Designing an antibody against a Ruminiclostridium DUF2634 protein

How can antibody loops satisfy a surface that mixes aromatic rings, acidic side chains and exposed backbone? This site on a DUF2634 domain-containing protein from Ruminiclostridium offers all three, spread over helix, strand and loop. Every structure and binding outcome here is a computational prediction, and none comes from experiment.

The target is: MEIEDFVLDDHYYETEAEGVLVKIHKDSMNQNTVAYANKILDLYFYKKPEIIEYILNYCVLDFYEGNYNRDEILERLKEADIEIVNDRWGCLSWKKHDLDEHIIQVEFNDEMQLSYVSIES

The starting antibody Fv is: VH: EVQLVESGGGLVKPGGSLKLSCAASGFKYKYGEQSWVRQSPEKRLEWVATIIGYGGDIYYPDSVKGRFTISRDNAKNTLYLQMSSLRSDDTAIYYCTRKDQIGKFDEYWGQGTILTVSS VL: DIVVTQSPKFMSTSAGDRVSITCKARQDIRPHMNWYQQKPGQSPKLLIYRASNRYTGVPDRFTGSGSGTDFTLTISSVQSEDVADYFCQQGYLFTQTFGAGTKLELK

Modelled complex:
Amino acid sequence: MEIEDFVLDDHYYETEAEGVLVKIHKDSMNQNTVAYANKILDLYFYKKPEIIEYILNYCVLDFYEGNYNRDEILERLKEADIEIVNDRWGCLSWKKHDLDEHIIQVEFNDEMQLSYVSIES
Amino acid sequence: EVQLVESGGGLVKPGGSLKLSCAASGFKYKYGEQSWVRQSPEKRLEWVATIIGYGGDIYYPDSVKGRFTISRDNAKNTLYLQMSSLRSDDTAIYYCTRKDQIGKFDEYWGQGTILTVSS
Amino acid sequence: DIVVTQSPKFMSTSAGDRVSITCKARQDIRPHMNWYQQKPGQSPKLLIYRASNRYTGVPDRFTGSGSGTDFTLTISSVQSEDVADYFCQQGYLFTQTFGAGTKLELK
């Protein structure tokens, strides 16, 4: 992705790359955050099975118990959106899944080290 | 009527061992982020262990690594802290805590159980 | 462990005054600073989570601010029921470090 590929929409500069929506916070947009976004996109695809396992084990299996089993969740989850807060961290968000209206989010740092997982309304 | 109830505190000699329990009730979700936090007689708060989610990832500060073990029994909804090689500076009230990240942020603390390490 | 330095240690103030308590983390912890109130004989109670979010039931006079390394809890008009100990707590990457505490008293 190049800085020119991003289009401002409200509080975010947005583009789509490899079927993934990538958003950079308006106030943080520069060449460094675009470089970070490219790094994160590559790490997302490389680490995707680990990322999905992490969020399932954190809270997603527990939350959907009685509604969806593991295989049903995997089938319905779809791709994450990537949100870049600055050149050091951001979050992955599953908004467009076929499970329900909740938003599944996980925070990441410089090397796609995962941390806080949440299920938002 | 969400509750966390600690038990198993008492008087122990230096070098001794003790296991704390925390019974959980009234929670809709079984796992979350579960921790032990202690408070010294000087009122200093110190985190001592965390276990997270269904996968059970575990974290400790350096002060207790190798001496303390967090575990849980999900069938009994009970959190444990196994403590060994106890020292006088382990004397504290031990709280169990739980954070849930589903919907709004919810956080719960038990009433605490007292550990005294003394000759 | 991420060192957190809380100040002041003691605060004596009058009802209705505006007070501020600060915490500094030795490294960037993003917004992962929480604030707790503790009254004698009670467990700590959450006031503010993730730097600025007021926990359920917490009065509007309590506000949190800051990000990165510098964080502030402000009480805009101190009430008699606010006499307590106050603690900050960093929660970055599932580790926790508490500040040393601030004792708030009324004159």

Numbering runs sequentially along each chain, and the starting design is the first lead.

Heavy-chain Tyr31 packs against and hydrogen-bonds to target Asp62, while light-chain Asp28 forms a salt bridge with target Arg88. Do heavy-chain Y31F and light-chain D28Y make a better, worse or equivalent binder? The prediction is equivalent, so the lead stays. Phe31 keeps both contacts, suggesting that the hydroxyl is dispensable. Tyr28 gives up the salt bridge and only grazes target Asn86, Arg88 and Trp89.

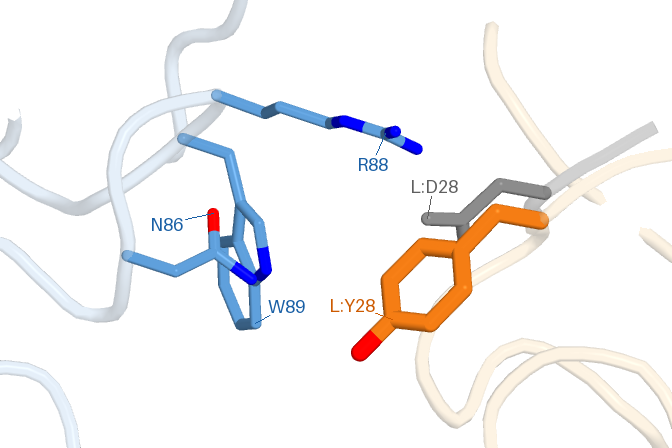
Light-chain D28Y is shown near target Asn86, Arg88 and Trp89, with the old side chain gray, the new one orange and target residues blue. The close-ups each come from a single predicted structure, whose polar contacts are dashed; some don't hold up in repeat predictions, and the text doesn't count them.

Heavy-chain Gly103 makes a backbone-to-backbone hydrogen bond with target Ile119, and light-chain Pro31 rests on target Trp89. Can heavy-chain G103N with light-chain P31K out-bind the current lead? No, it is predicted to fall short and is dropped. The candidate cannot be placed reliably on the target. Asparagine may crowd the backbone pairing, or losing proline may loosen its loop.

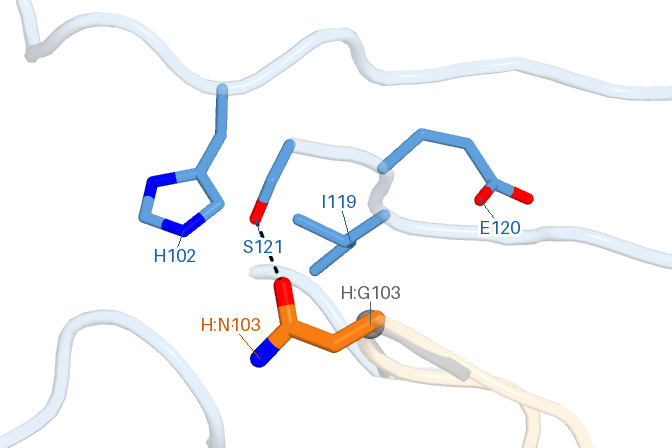
Heavy-chain G103N is shown with target His102, Ile119, Glu120 and Ser121.

Heavy-chain Tyr54 packs on target Asn57 and pairs with its backbone, while heavy-chain Lys99 has no steady target contact. Is the candidate with Y54R and K99R better, worse or the same? It is predicted to bind better and becomes the lead. Arg54 keeps the backbone pairing and adds another hydrogen bond to Asn57, while Arg99 finds no consistent partner. The added bond may help, though the replacements are not separated. Heavy-chain Gly55 loses its bond to Asn57, and heavy-chain Ile102 its packing on target Ile119.

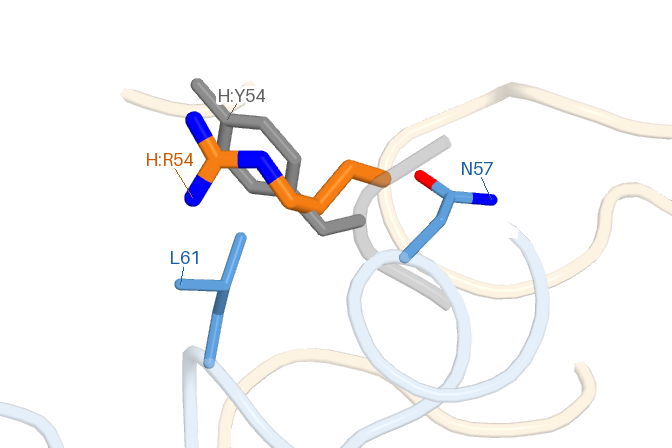
Heavy-chain Y54R is shown with target Asn57 and Leu61.

Heavy-chain Tyr29 lies against target Asp62 and Phe63. Heavy-chain Gln101 packs on target Ser118 and pairs with the backbone of Ile119. If we make Y29R and Q101H, do we lose affinity? Yes, predicted affinity falls sharply, and the lead stands. No dependable pose emerges. Arginine may be a poor substitute for a ring beside Phe63, but histidine could also disturb the strand contact.

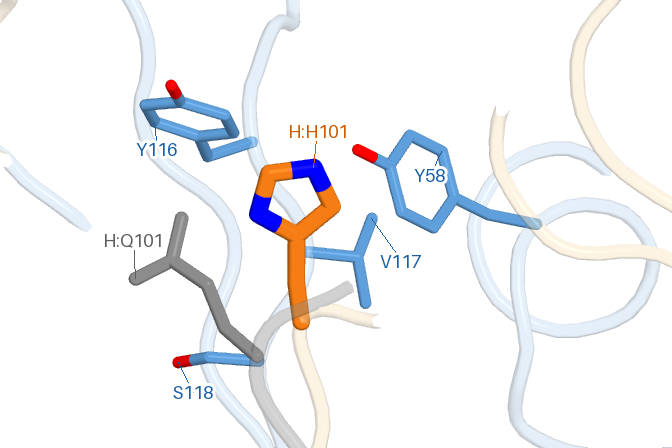
Heavy-chain Q101H is shown with target Tyr58, Tyr116, Val117 and Ser118.

Heavy-chain Gly56 brushes target Asn57, and the backbone of light-chain Gly91 hydrogen-bonds to target Tyr116. Are heavy-chain G56T and light-chain G91A worth synthesizing for tighter binding? No, the candidate is expected to bind far worse and is set aside. Both positions keep their contacts, and heavy-chain Arg54 loses one bond to Asn57. That hardly explains so large a drop, although either glycine may permit a loop shape that larger residues resist.

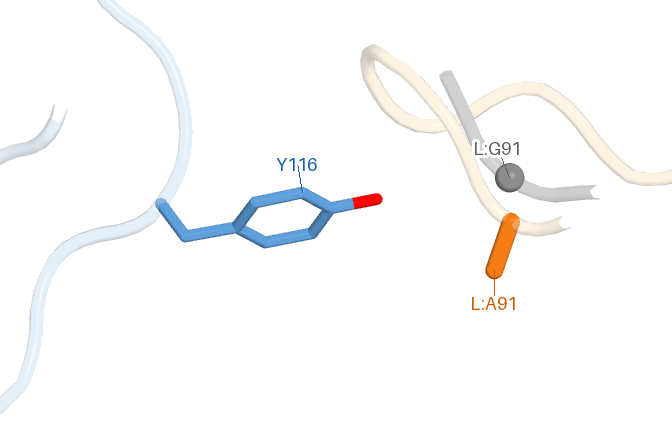
Light-chain G91A is shown with target Tyr116.

Light-chain Leu93 packs on target Gln113, and light-chain Phe94 on target Tyr58, Ser115 and Tyr116. Are L93W and F94H together a gain or a loss? They are a predicted gain, and both are carried forward. Trp93 spreads across target Glu107, Phe108, Asn109, Leu114 and Ser115. His94 packs on Ser115 and hydrogen-bonds to the backbone of Leu114, which phenylalanine's ring cannot do. Heavy-chain Ile52 and Asp57 also settle against target Tyr54. Broader packing, the new bond or both could account for the gain.

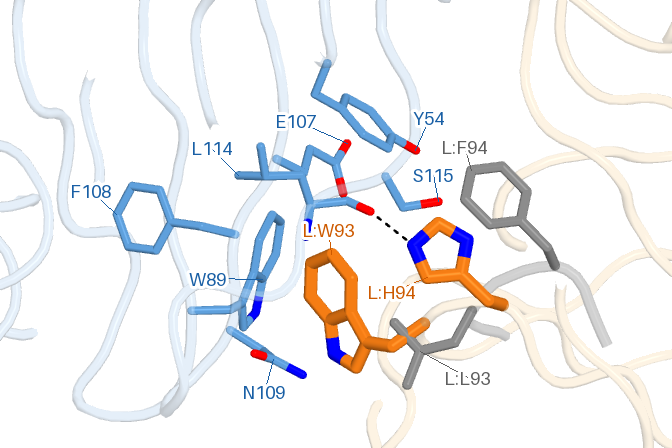
Light-chain L93W and F94H are shown with target Tyr54, Trp89, Glu107, Phe108, Asn109, Leu114 and Ser115.

Heavy-chain Gly103 still pairs with the backbone of target Ile119. Does G103N alone make a better, worse or equivalent binder? It makes a far worse one in the prediction and is discarded. Again the pose is uncertain, and this time asparagine alone is responsible. The close approach of the two backbones probably needs glycine's small size or flexibility.

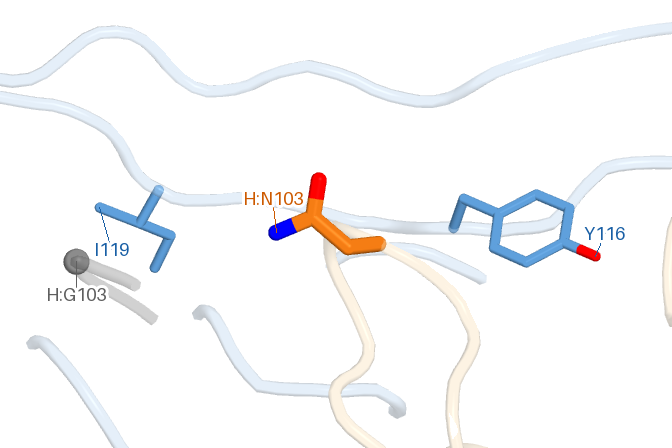
Heavy-chain G103N is laid onto the earlier design's pose, beside target Tyr116 and Ile119.

Heavy-chain Gly32 pairs with the backbone of target Tyr58, and heavy-chain Gly55 lightly touches target Asn57. Can G32W with G55N out-bind the current lead? No, it is predicted to fall far short, so the glycines stay. Asn55 packs on Asn57, but Trp32 holds no steady contact. Heavy-chain Ile52 and Arg54 each lose a bond to Asn57, and new contacts with target Leu61 and Asp62 evidently do not compensate. The added bulk may shift these loops along the helix.

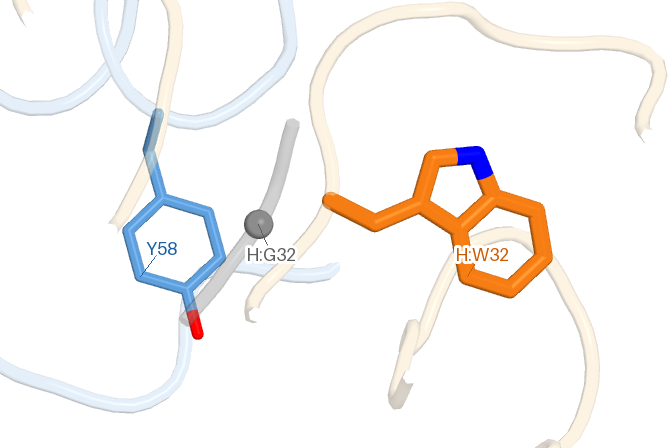
Heavy-chain G32W is shown with target Tyr58.

Heavy-chain Arg54 now packs on target Asn57 as well as hydrogen-bonding to it. Is R54K better, worse or the same? Modelled binding is worse, and arginine stays. Lysine retains one hydrogen bond but loses the packing and backbone pairing, while heavy-chain Tyr31 regains a bond to target Asp62. Positive charge alone seems insufficient. Arginine's flat end, like the original tyrosine ring, may seat the loop better.

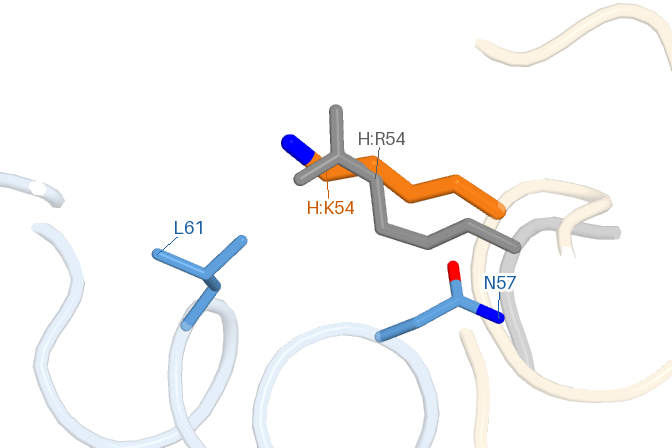
Heavy-chain R54K is shown with target Asn57 and Leu61.

Heavy-chain Tyr29 packs on target Asp62 and Phe63, and light-chain Arg50 forms a salt bridge with target Glu107. If we make heavy-chain Y29M and light-chain R50H, do we lose affinity? Yes, computed affinity drops steeply, and neither is kept. The complex has no trustworthy pose. Methionine lacks the ring and histidine is shorter than arginine and mostly neutral, so either could weaken an anchor.

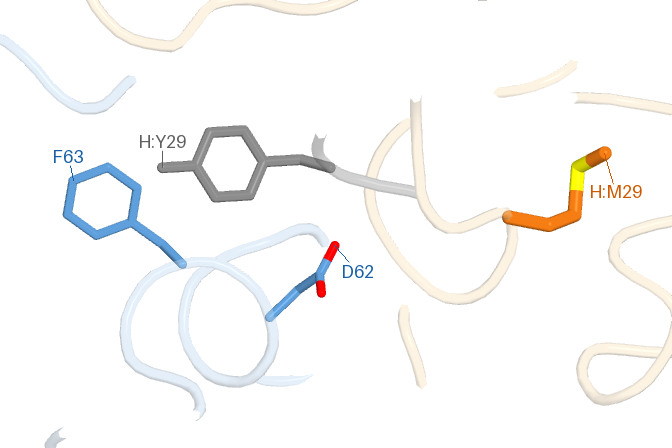
Heavy-chain Y29M is laid onto the earlier design's pose, beside target Asp62 and Phe63.

Heavy-chain Asp100 only skims target Tyr58. Is D100L worth synthesizing for tighter binding? Yes, the prediction is an improvement, and this becomes the lead. Leu100 merely grazes target Tyr58 and Cys59, but its neighbors adjust. Heavy-chain Gln101 gains a hydrogen bond to target Glu120, and heavy-chain Ile102 trades packing on Cys59 for Ile119. Removing a negative charge from a fairly nonpolar spot on an acidic target probably helps the loop settle.

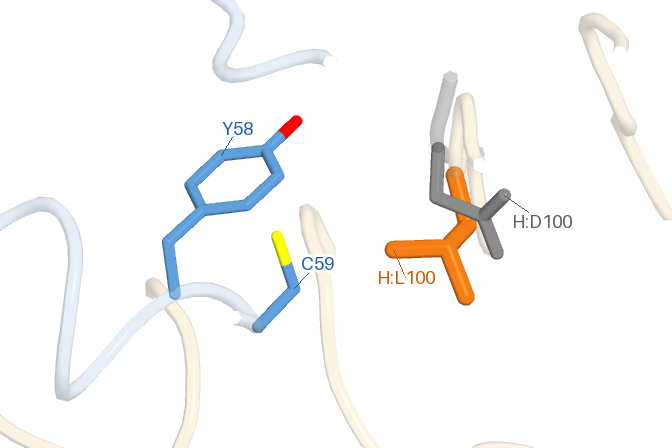
Heavy-chain D100L is shown with target Tyr58 and Cys59.

Light-chain Trp93 covers target Trp89, Glu107, Phe108, Asn109 and Ser115. Is W93L a gain or a loss? It is a wash in the prediction, so tryptophan remains. Leucine reaches only Asn109 and Gln113. Light-chain Arg30 loses its salt bridge to Glu107, while light-chain Gly91 regains its bond to target Tyr116. The large ring appears optional here, hinting that light-chain His94 mattered in the earlier paired gain.

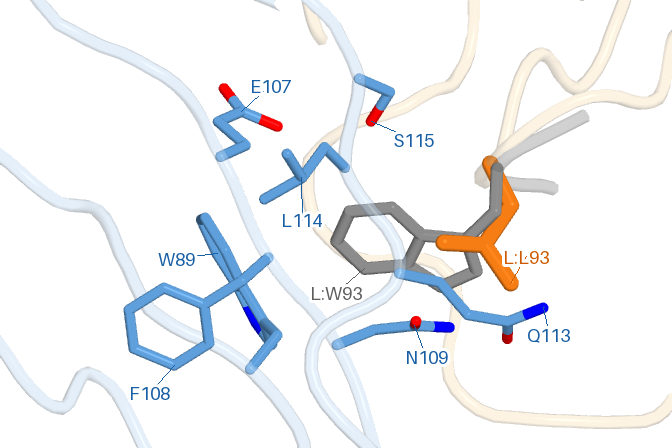
Light-chain W93L is shown with target Trp89, Glu107, Phe108, Asn109, Gln113, Leu114 and Ser115.

Heavy-chain Tyr29 sits against target Asp62 and Phe63, while heavy-chain Gly53 has slight contact with target Asn57 and Tyr58. Do Y29R and G53I make a better, worse or equivalent binder? Predicted binding is far worse, and the lead holds. No clear pose is found. Each candidate lacking Tyr29 has fared badly, but always with a second replacement, and here branched isoleucine could itself crowd the helix.

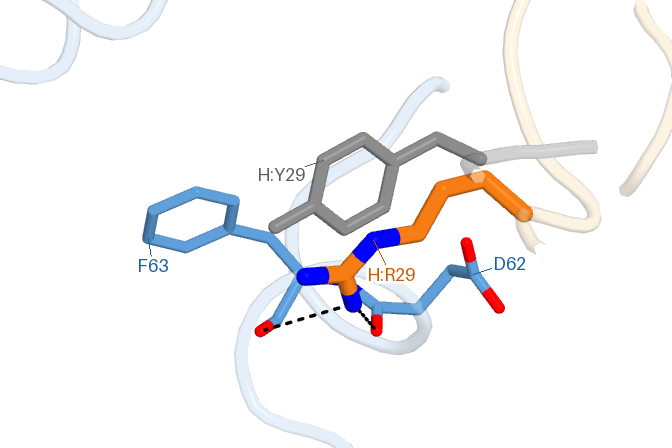
Heavy-chain Y29R is shown with target Asp62 and Phe63.

Heavy-chain Arg99 now hydrogen-bonds to target Tyr116. Heavy-chain Gln101 packs on target Ser118 and Glu120 and bonds to Glu120 and the Ile119 backbone. Can R99K with Q101T out-bind the current lead? No, it ties in the prediction and is not adopted. Lys99 only brushes target Tyr58, and light-chain Arg30 lets go of target Trp89 and Glu107. Thr101 loses Glu120 but keeps the Ser118 packing and backbone pairing, which may be what matters most at this position.

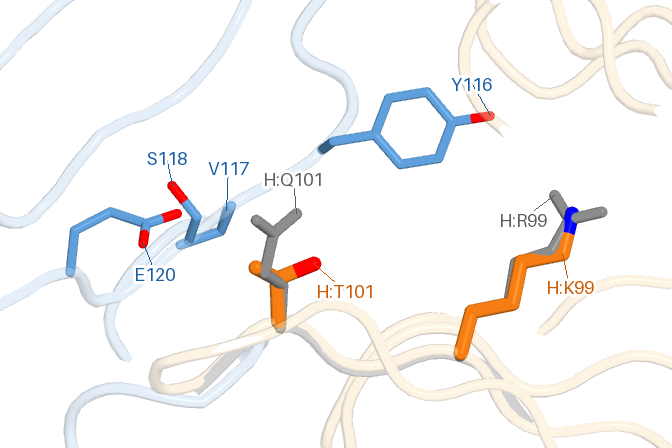
Heavy-chain Q101T and R99K are shown with target Tyr116, Val117, Ser118 and Glu120.

The best design carries heavy-chain Y54R, K99R and D100L with light-chain L93W and F94H. It is predicted to bind far better than the start, with a confidently modelled interface.

Its sequence is: VH: EVQLVESGGGLVKPGGSLKLSCAASGFKYKYGEQSWVRQSPEKRLEWVATIIGRGGDIYYPDSVKGRFTISRDNAKNTLYLQMSSLRSDDTAIYYCTRRLQIGKFDEYWGQGTILTVSS VL: DIVVTQSPKFMSTSAGDRVSITCKARQDIRPHMNWYQQKPGQSPKLLIYRASNRYTGVPDRFTGSGSGTDFTLTISSVQSEDVADYFCQQGYWHTQTFGAGTKLELK

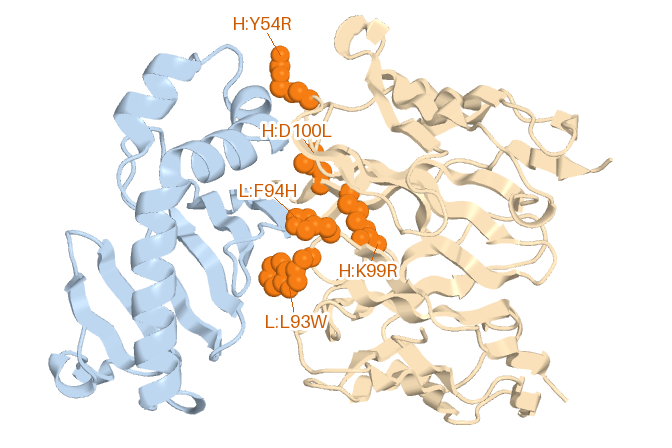
The final complex has the target in pale blue, the binder in pale orange and side chains that differ from the start as orange spheres.

The predictions favor a binder that closely follows the target's backbone at Asn57, Tyr58 and Ile119. On the helical side, they prefer heavy-chain Arg54 to lysine against Asn57 and, less certainly, the ring of heavy-chain Tyr29 against Asp62 and Phe63. Along the strand they favor heavy-chain Gly103, nonpolar heavy-chain Leu100 over aspartate, and backbone pairing from heavy-chain position 101, where glutamine or threonine appears to serve. Light-chain position 93 accepts tryptophan or leucine, with histidine tentatively preferred at 94, and light-chain arginines and His32 offer partners for target Glu107.

Above all, the predictions warn against asparagine at heavy-chain 103. Paired replacements also argue for caution in enlarging heavy-chain glycines 32, 53, 55 and 56 or light-chain Gly91, and in removing heavy-chain Tyr29 or light-chain Arg50.